Q: One phenylalanine stands out on this target, an aromatic ring on a strand whose neighbours are mostly polar or charged. What is the target, and what are we putting against it?
A: The target is an ImmA/IrrE family metallo-endopeptidase from Bacillaceae, possibly one domain of it.
Target sequence: MDIKKKVDQLVRTHNTNNPYVIAEAMGIVVRHVPLGNILGFHTRQCRVSLIHVNESLSTEQQIFTCSHEMGHAILHPEVSTPFLKSSTYFSNEKIEKEANEFAIELLLSKEVVNPITVQDAIESYRIPKQLLYKKIYP
The binder is a 72-residue minibinder made of three helices.
Starting binder sequence: NMYAENAIKKIERFIKAVAESGIDEETKESLLKRARELVKLLKENDYTDEQIDNLMFMLPSMQEGFAEAMAQ

Folding the sequences together gives this model.
Amino acid sequence: MDIKKKVDQLVRTHNTNNPYVIAEAMGIVVRHVPLGNILGFHTRQCRVSLIHVNESLSTEQQIFTCSHEMGHAILHPEVSTPFLKSSTYFSNEKIEKEANEFAIELLLSKEVVNPITVQDAIESYRIPKQLLYKKIYP
Amino acid sequence: NMYAENAIKKIERFIKAVAESGIDEETKESLLKRARELVKLLKENDYTDEQIDNLMFMLPSMQEGFAEAMAQ
């Protein structure tokens, strides 16, 4: 599966890398709700994908979390796994790695006019360098 | 917390139903892992009733996956 190609097509189709705009266009419901220590998760019920994002996160972390769960909604629609801070960065599960890759490709997409930099991802979005490896060392 | 205990009981009934089912082992193990993780989260954290309600959205999604596996 070529996740970058999938993401690039989505950004071109919707003329944005904003996951909230893409979710609305695709009929994916996004909720910002209290989730305690859980960053977010994806559920699918009656063929409708729901993304649940912890309302207490910073705006940047909510965007990354939404992008990660959109990866599940698009790539693994039957998966419902809580997105914990510890599992974001160091999961060995293929589906979590793919969701992280999806989010990173979306956030850093060069298909938009003013893409964010790797430095923005580290400093503003608090994404660990380990997840950004391919973007740092292409 | 009685609200958390009632939520856990619902998930544990689902866990029992999955464990006793004849669905394929890969799907069974996946559903059990996810349901047990949710139980662990609820037991180890002091969530509010509202937070529990939100986390419980995971259960109907797992129940749908179980029903689909049973139909195979």
The standout residue is the target's F41. In the starting model, the binder's F57 and M58, both on helix 3, rest against it. Further along helix 3, S61 and E64 reach the target's strand around T43 to C46, while N54 bonds to the target's R31. At the other edge, helix 2 offers L41 to the target's P82 and K33 to its E93, and the loop residues N45 and Y47 meet its N37. The structures are computed, and so is every verdict on binding, which rests on a modelled estimate of the interface and not on a measurement.

Q: Start with a double mutant, R34I with M58Q. What do the old residues do?
A: On helix 2, the binder's R34 only grazes the target's V79, S80 and T81. M58 lies against the target's F41 and P82. Together the changes are predicted to destabilize the complex by a large margin, so the parent stays as it is. The mutant has no reliably modelled placement, so there are no new contacts to read. Swapping nonpolar M58 for a polar side chain beside F41 and P82 may hurt, but the pair can't be separated.

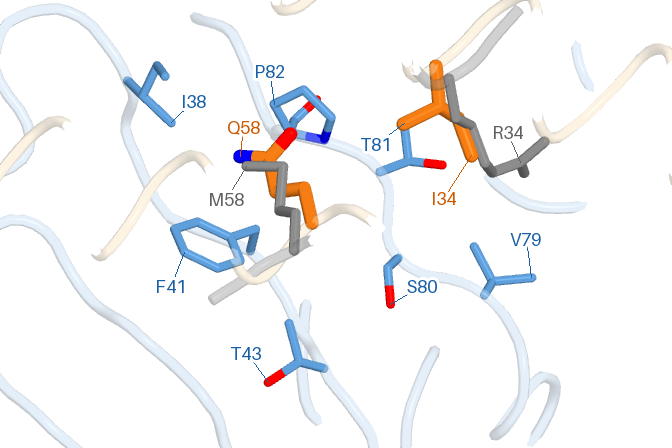
Close-up of R34I and M58Q beside the target's F41, S80 and P82, with the old side chains gray, the new ones orange and the target's residues blue. The close-ups each come from a single predicted structure, whose polar contacts are dashed; the text counts only contacts that most of the models share.

Q: Next, N54H on helix 3. N54 bonds to the target's R31 and to the backbone of its P34, and packs against its V33. Can histidine stand in?
A: Not fully: the mutant is predicted to bind more weakly, and N54 stays. H54 still bonds to R31 and touches V33 and P34, but the hydrogen bond to the P34 backbone is gone. That lost bond is the likely reason.

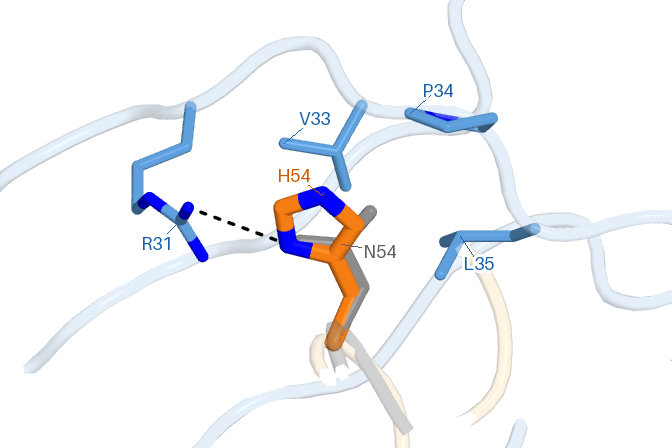
Close-up of N54H near the target's R31, V33 and P34.

Q: Back to position 34, this time alone: R34Q. The arginine has only loose contact with the target's V79 to T81. What does glutamine do?
A: The predicted effect is positive, and R34Q is carried into the parent. Q34 packs against V79 and hydrogen-bonds to the backbone of S80, and the binder's M58 now touches S80 as well. An uncharged polar side chain probably suits this loop because it can pair with exposed backbone.

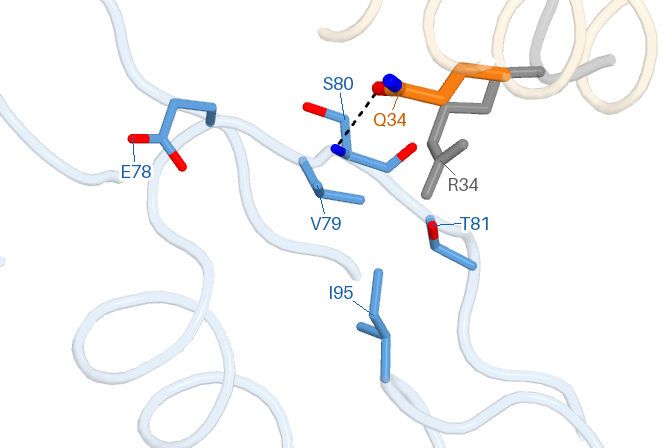
Close-up of R34Q at the target's loop residues V79, S80 and T81.

Q: What about E64R? E64 packs on the target's Q45 and hydrogen-bonds to the backbone of its C46.
A: This charge reversal is computed to be unfavorable, so E64 is kept. R64 bonds instead to the backbone of the target's R44, and two contacts elsewhere in the interface drop away. A positive side chain close to the target's R44 and R47 probably meets some repulsion.

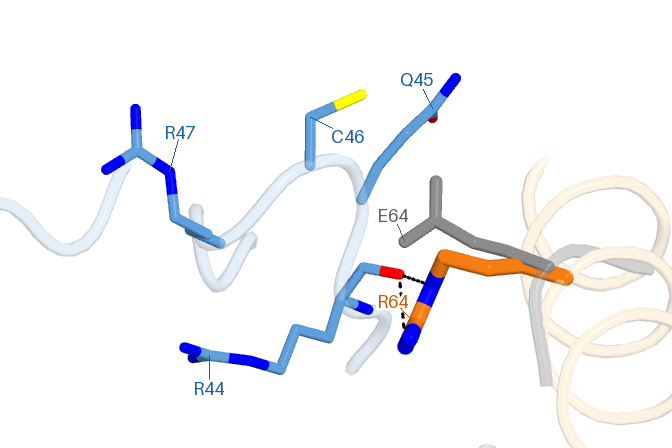
Close-up of E64R beside the target's R44, Q45, C46 and R47.

Q: L41I keeps the size and greasiness but moves the branch. L41 sits on helix 2 against the target's P82. Does the shape matter?
A: Hardly, by this prediction: the mutant comes out level with the parent, which is left unchanged. I41 still packs on P82 and also reaches the target's I38. Both side chains are nonpolar and alike in size, which probably explains the tie.

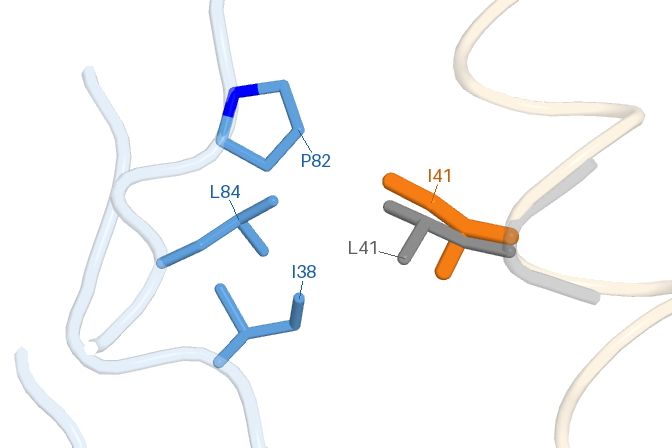
Close-up of L41I near the target's I38 and P82.

Q: Then a bigger step at the same place, L41F, made together with Q51R. Q51 lies on the target's P34 and L35.
A: The pair is predicted to destabilize the complex severely, and neither change is kept. The model finds no dependable placement for this mutant, so its contacts say nothing useful. The larger ring or the new positive charge could be at fault, and nothing here tells them apart.

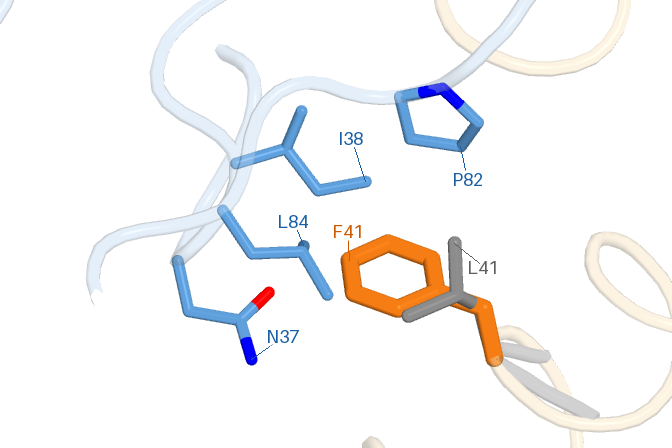
Close-up of L41F near the target's I38, P82 and L84.

Q: Now two changes on helix 1, E5D and I11V. Do these residues touch the target at all?
A: Neither has a steady contact with it. Even so, the mutant is predicted to bind more tightly, and both changes join the parent. D5 and V11 don't touch the target either, so the contacts do not explain the gain. Both swaps are conservative, one acid for another and one aliphatic for another.

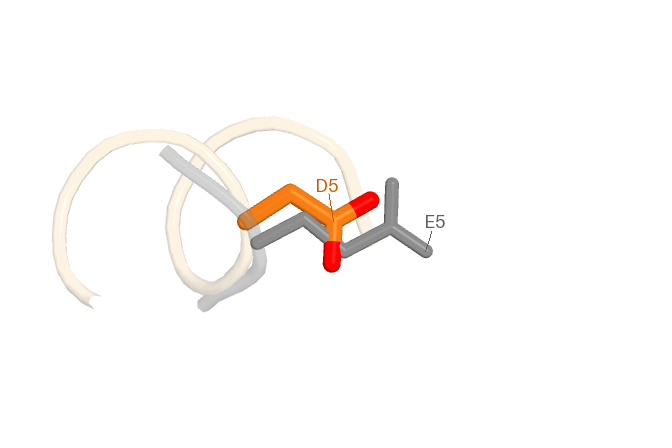
Close-up of E5D on the binder's helix 1, with no target residue near enough to be drawn.

Q: Suppose arginine returns at 34, as Q34R, alongside E37S. In the parent, Q34 packs on the target's V79 and S80 and bonds to the S80 backbone, while E37 leans on its P82.
A: The predicted effect is strongly negative, and the parent keeps Q34 and E37. R34 now bonds to the backbone of the target's E78 instead, and S37 reaches nothing steadily. Losing the S80 bond and the P82 contact may both matter, but their shares are unknown.

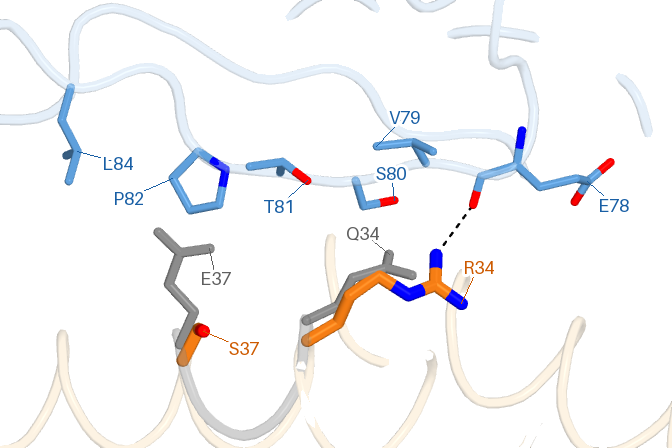
Close-up of Q34R and E37S near the target's E78, S80 and P82.

Q: Try a charge at position 41: L41K. L41 now packs on both I38 and P82 of the target.
A: Lysine is computed to be highly unfavorable here, and L41 stays. K41 lies against the target's L84 and gives up I38 and P82. A charged side chain is probably a poor match for this nonpolar patch.

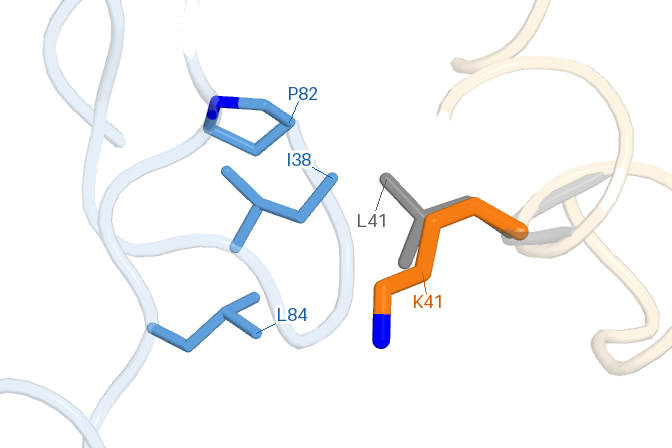
Close-up of L41K beside the target's I38, P82 and L84.

Q: Next comes a pair on helix 3, P60A with G65H. P60 packs on the target's Q45, and G65 has no steady contact.
A: This mutant is predicted to bind more tightly than the parent, and both changes are carried forward. A60 only skims Q45, while H65 gains a contact with the target's E78. Histidine beside an acidic residue is a plausible source of the gain, though P60A may contribute too.

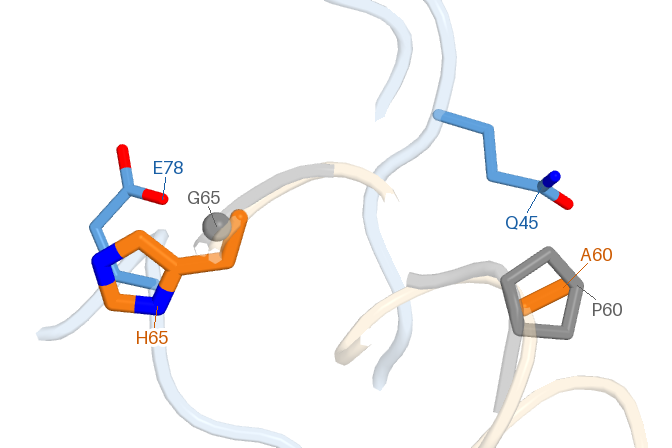
Close-up of P60A and G65H near the target's Q45 and E78.

Q: S61Y with E68W puts two large aromatics on helix 3. S61 packs on the target's T43 and hydrogen-bonds to its S80 and to the backbone of its R44. E68 has no steady contact.
A: The mutant is predicted to bind far more weakly, so both old residues remain. Y61 touches T43, R44 and E78 and bonds to the backbone of the target's P77, but both of serine's hydrogen bonds are lost. W68 still touches nothing steadily. Tyrosine's bulk probably disturbs a tight spot, since neighbouring contacts shift too, though E68W can't be ruled out.

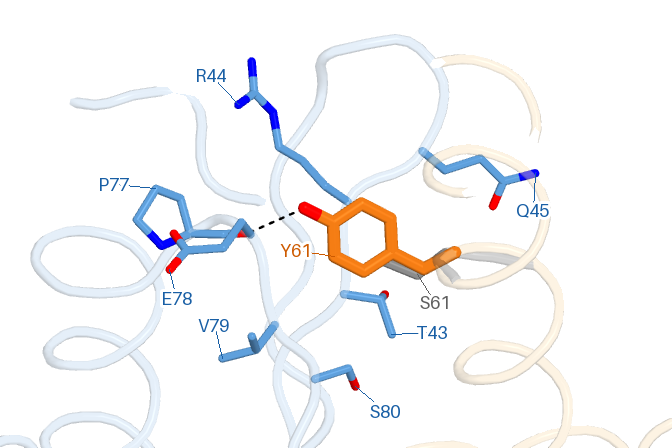
Close-up of S61Y among the target's T43, R44, P77, E78 and S80.

Q: A60V adds a little bulk where alanine just brushes the target's Q45. Does filling that space help?
A: It makes no real difference in the prediction, and A60 stays. V60 does pack on Q45, but a small nonpolar contact with a polar side chain probably adds little.

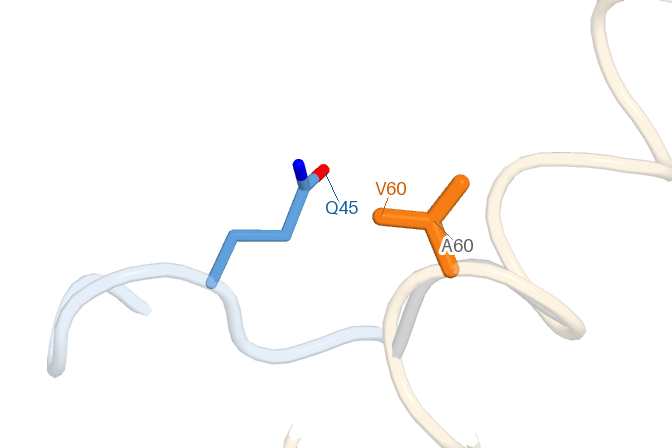
Close-up of A60V beside the target's Q45.

Q: F57Y adds a hydroxyl to the ring that packs on the target's R31, L50 and H52. Does it matter?
A: The two are computed to be equivalent, and F57 is retained. Y57 keeps all three contacts and shows no new hydrogen bond, so the aromatic ring probably does most of the work.

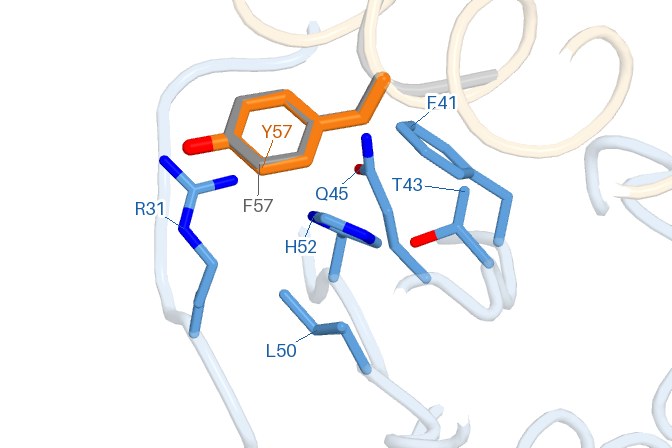
Close-up of F57Y among the target's R31, L50 and H52.

Q: L41I again, now in the updated parent, where L41 packs on the target's P82 and L84?
A: The prediction is neutral once more, and leucine stays. I41 holds P82 but drops L84. As before, one aliphatic side chain seems to replace the other.

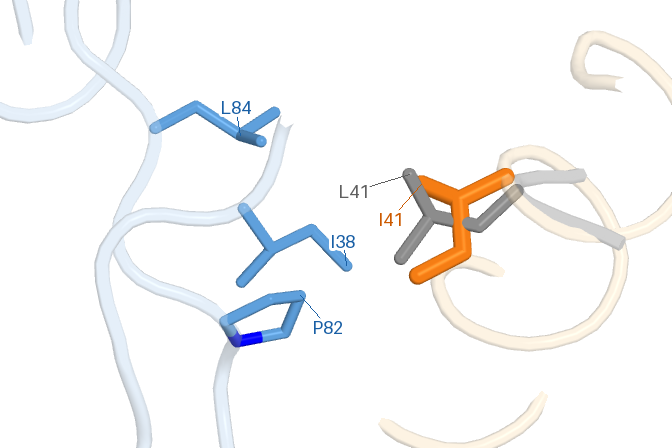
Close-up of L41I near the target's P82 and L84.

Q: And Q51E with H65Q? Q51 packs on the target's P34 and L35, and H65 on its E78.
A: Predicted binding holds steady, and the parent is unchanged. E51 keeps its contacts and adds a hydrogen bond to the backbone of the target's G36. Q65 stays on E78 and bonds to its backbone. Why these extra bonds bring no gain is not clear from the contacts.

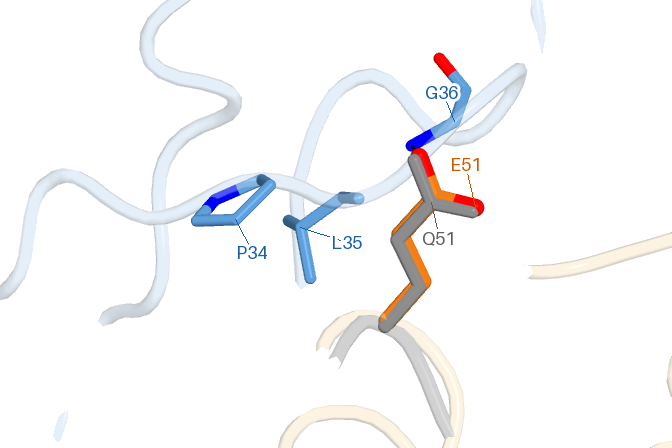
Close-up of Q51E near the target's P34, L35 and G36.

Q: One more at position 64: E64H. The glutamate still packs on the target's Q45 and bonds to the backbone of its C46.
A: The mutant is predicted to bind more weakly, and E64 stays. H64 packs on C46 but loses that hydrogen bond, as R64 did, which is the likeliest common cause.

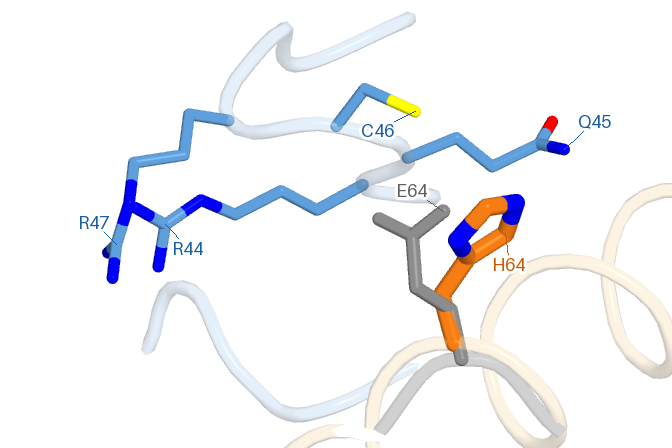
Close-up of E64H beside the target's Q45 and C46.

Q: So which design comes out best overall?
A: It is the parent carrying R34Q, E5D, I11V, P60A and G65H, and its predicted improvement over the starting design is large.
Final binder sequence: NMYADNAIKKVERFIKAVAESGIDEETKESLLKQARELVKLLKENDYTDEQIDNLMFMLASMQEHFAEAMAQ

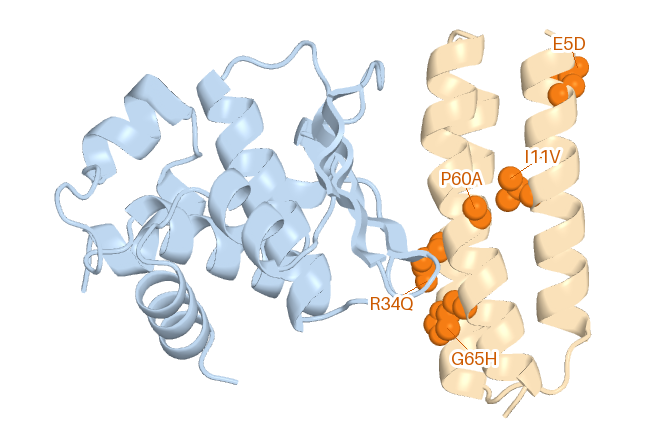
The whole final complex, with the target pale blue, the binder pale orange and the changed side chains as orange spheres.

Q: What does this target want from a binder?
A: The predictions favor a nonpolar, aliphatic residue at 41, leucine or isoleucine, against the target's P82, and they count lysine strongly against it. Position 57 wants an aromatic ring, phenylalanine or tyrosine, over R31, L50 and H52. Position 54 favors asparagine, which bonds to both R31 and the P34 backbone. Position 64 favors glutamate, because both replacements lose the bond to the C46 backbone.
At 34, glutamine suits the S80 backbone better than arginine does. Small, polar serine looks best at 61, and histidine at 65 looks useful beside E78, but both readings come from paired changes. So do the warnings about losing M58 or E37, or placing arginine at 51. K33, N45, Y47, E50 and L55 also line the modelled interface, but they are never varied, so their importance remains open. Above all, avoid trading a specific hydrogen bond for bulk, or putting charge on the nonpolar patch.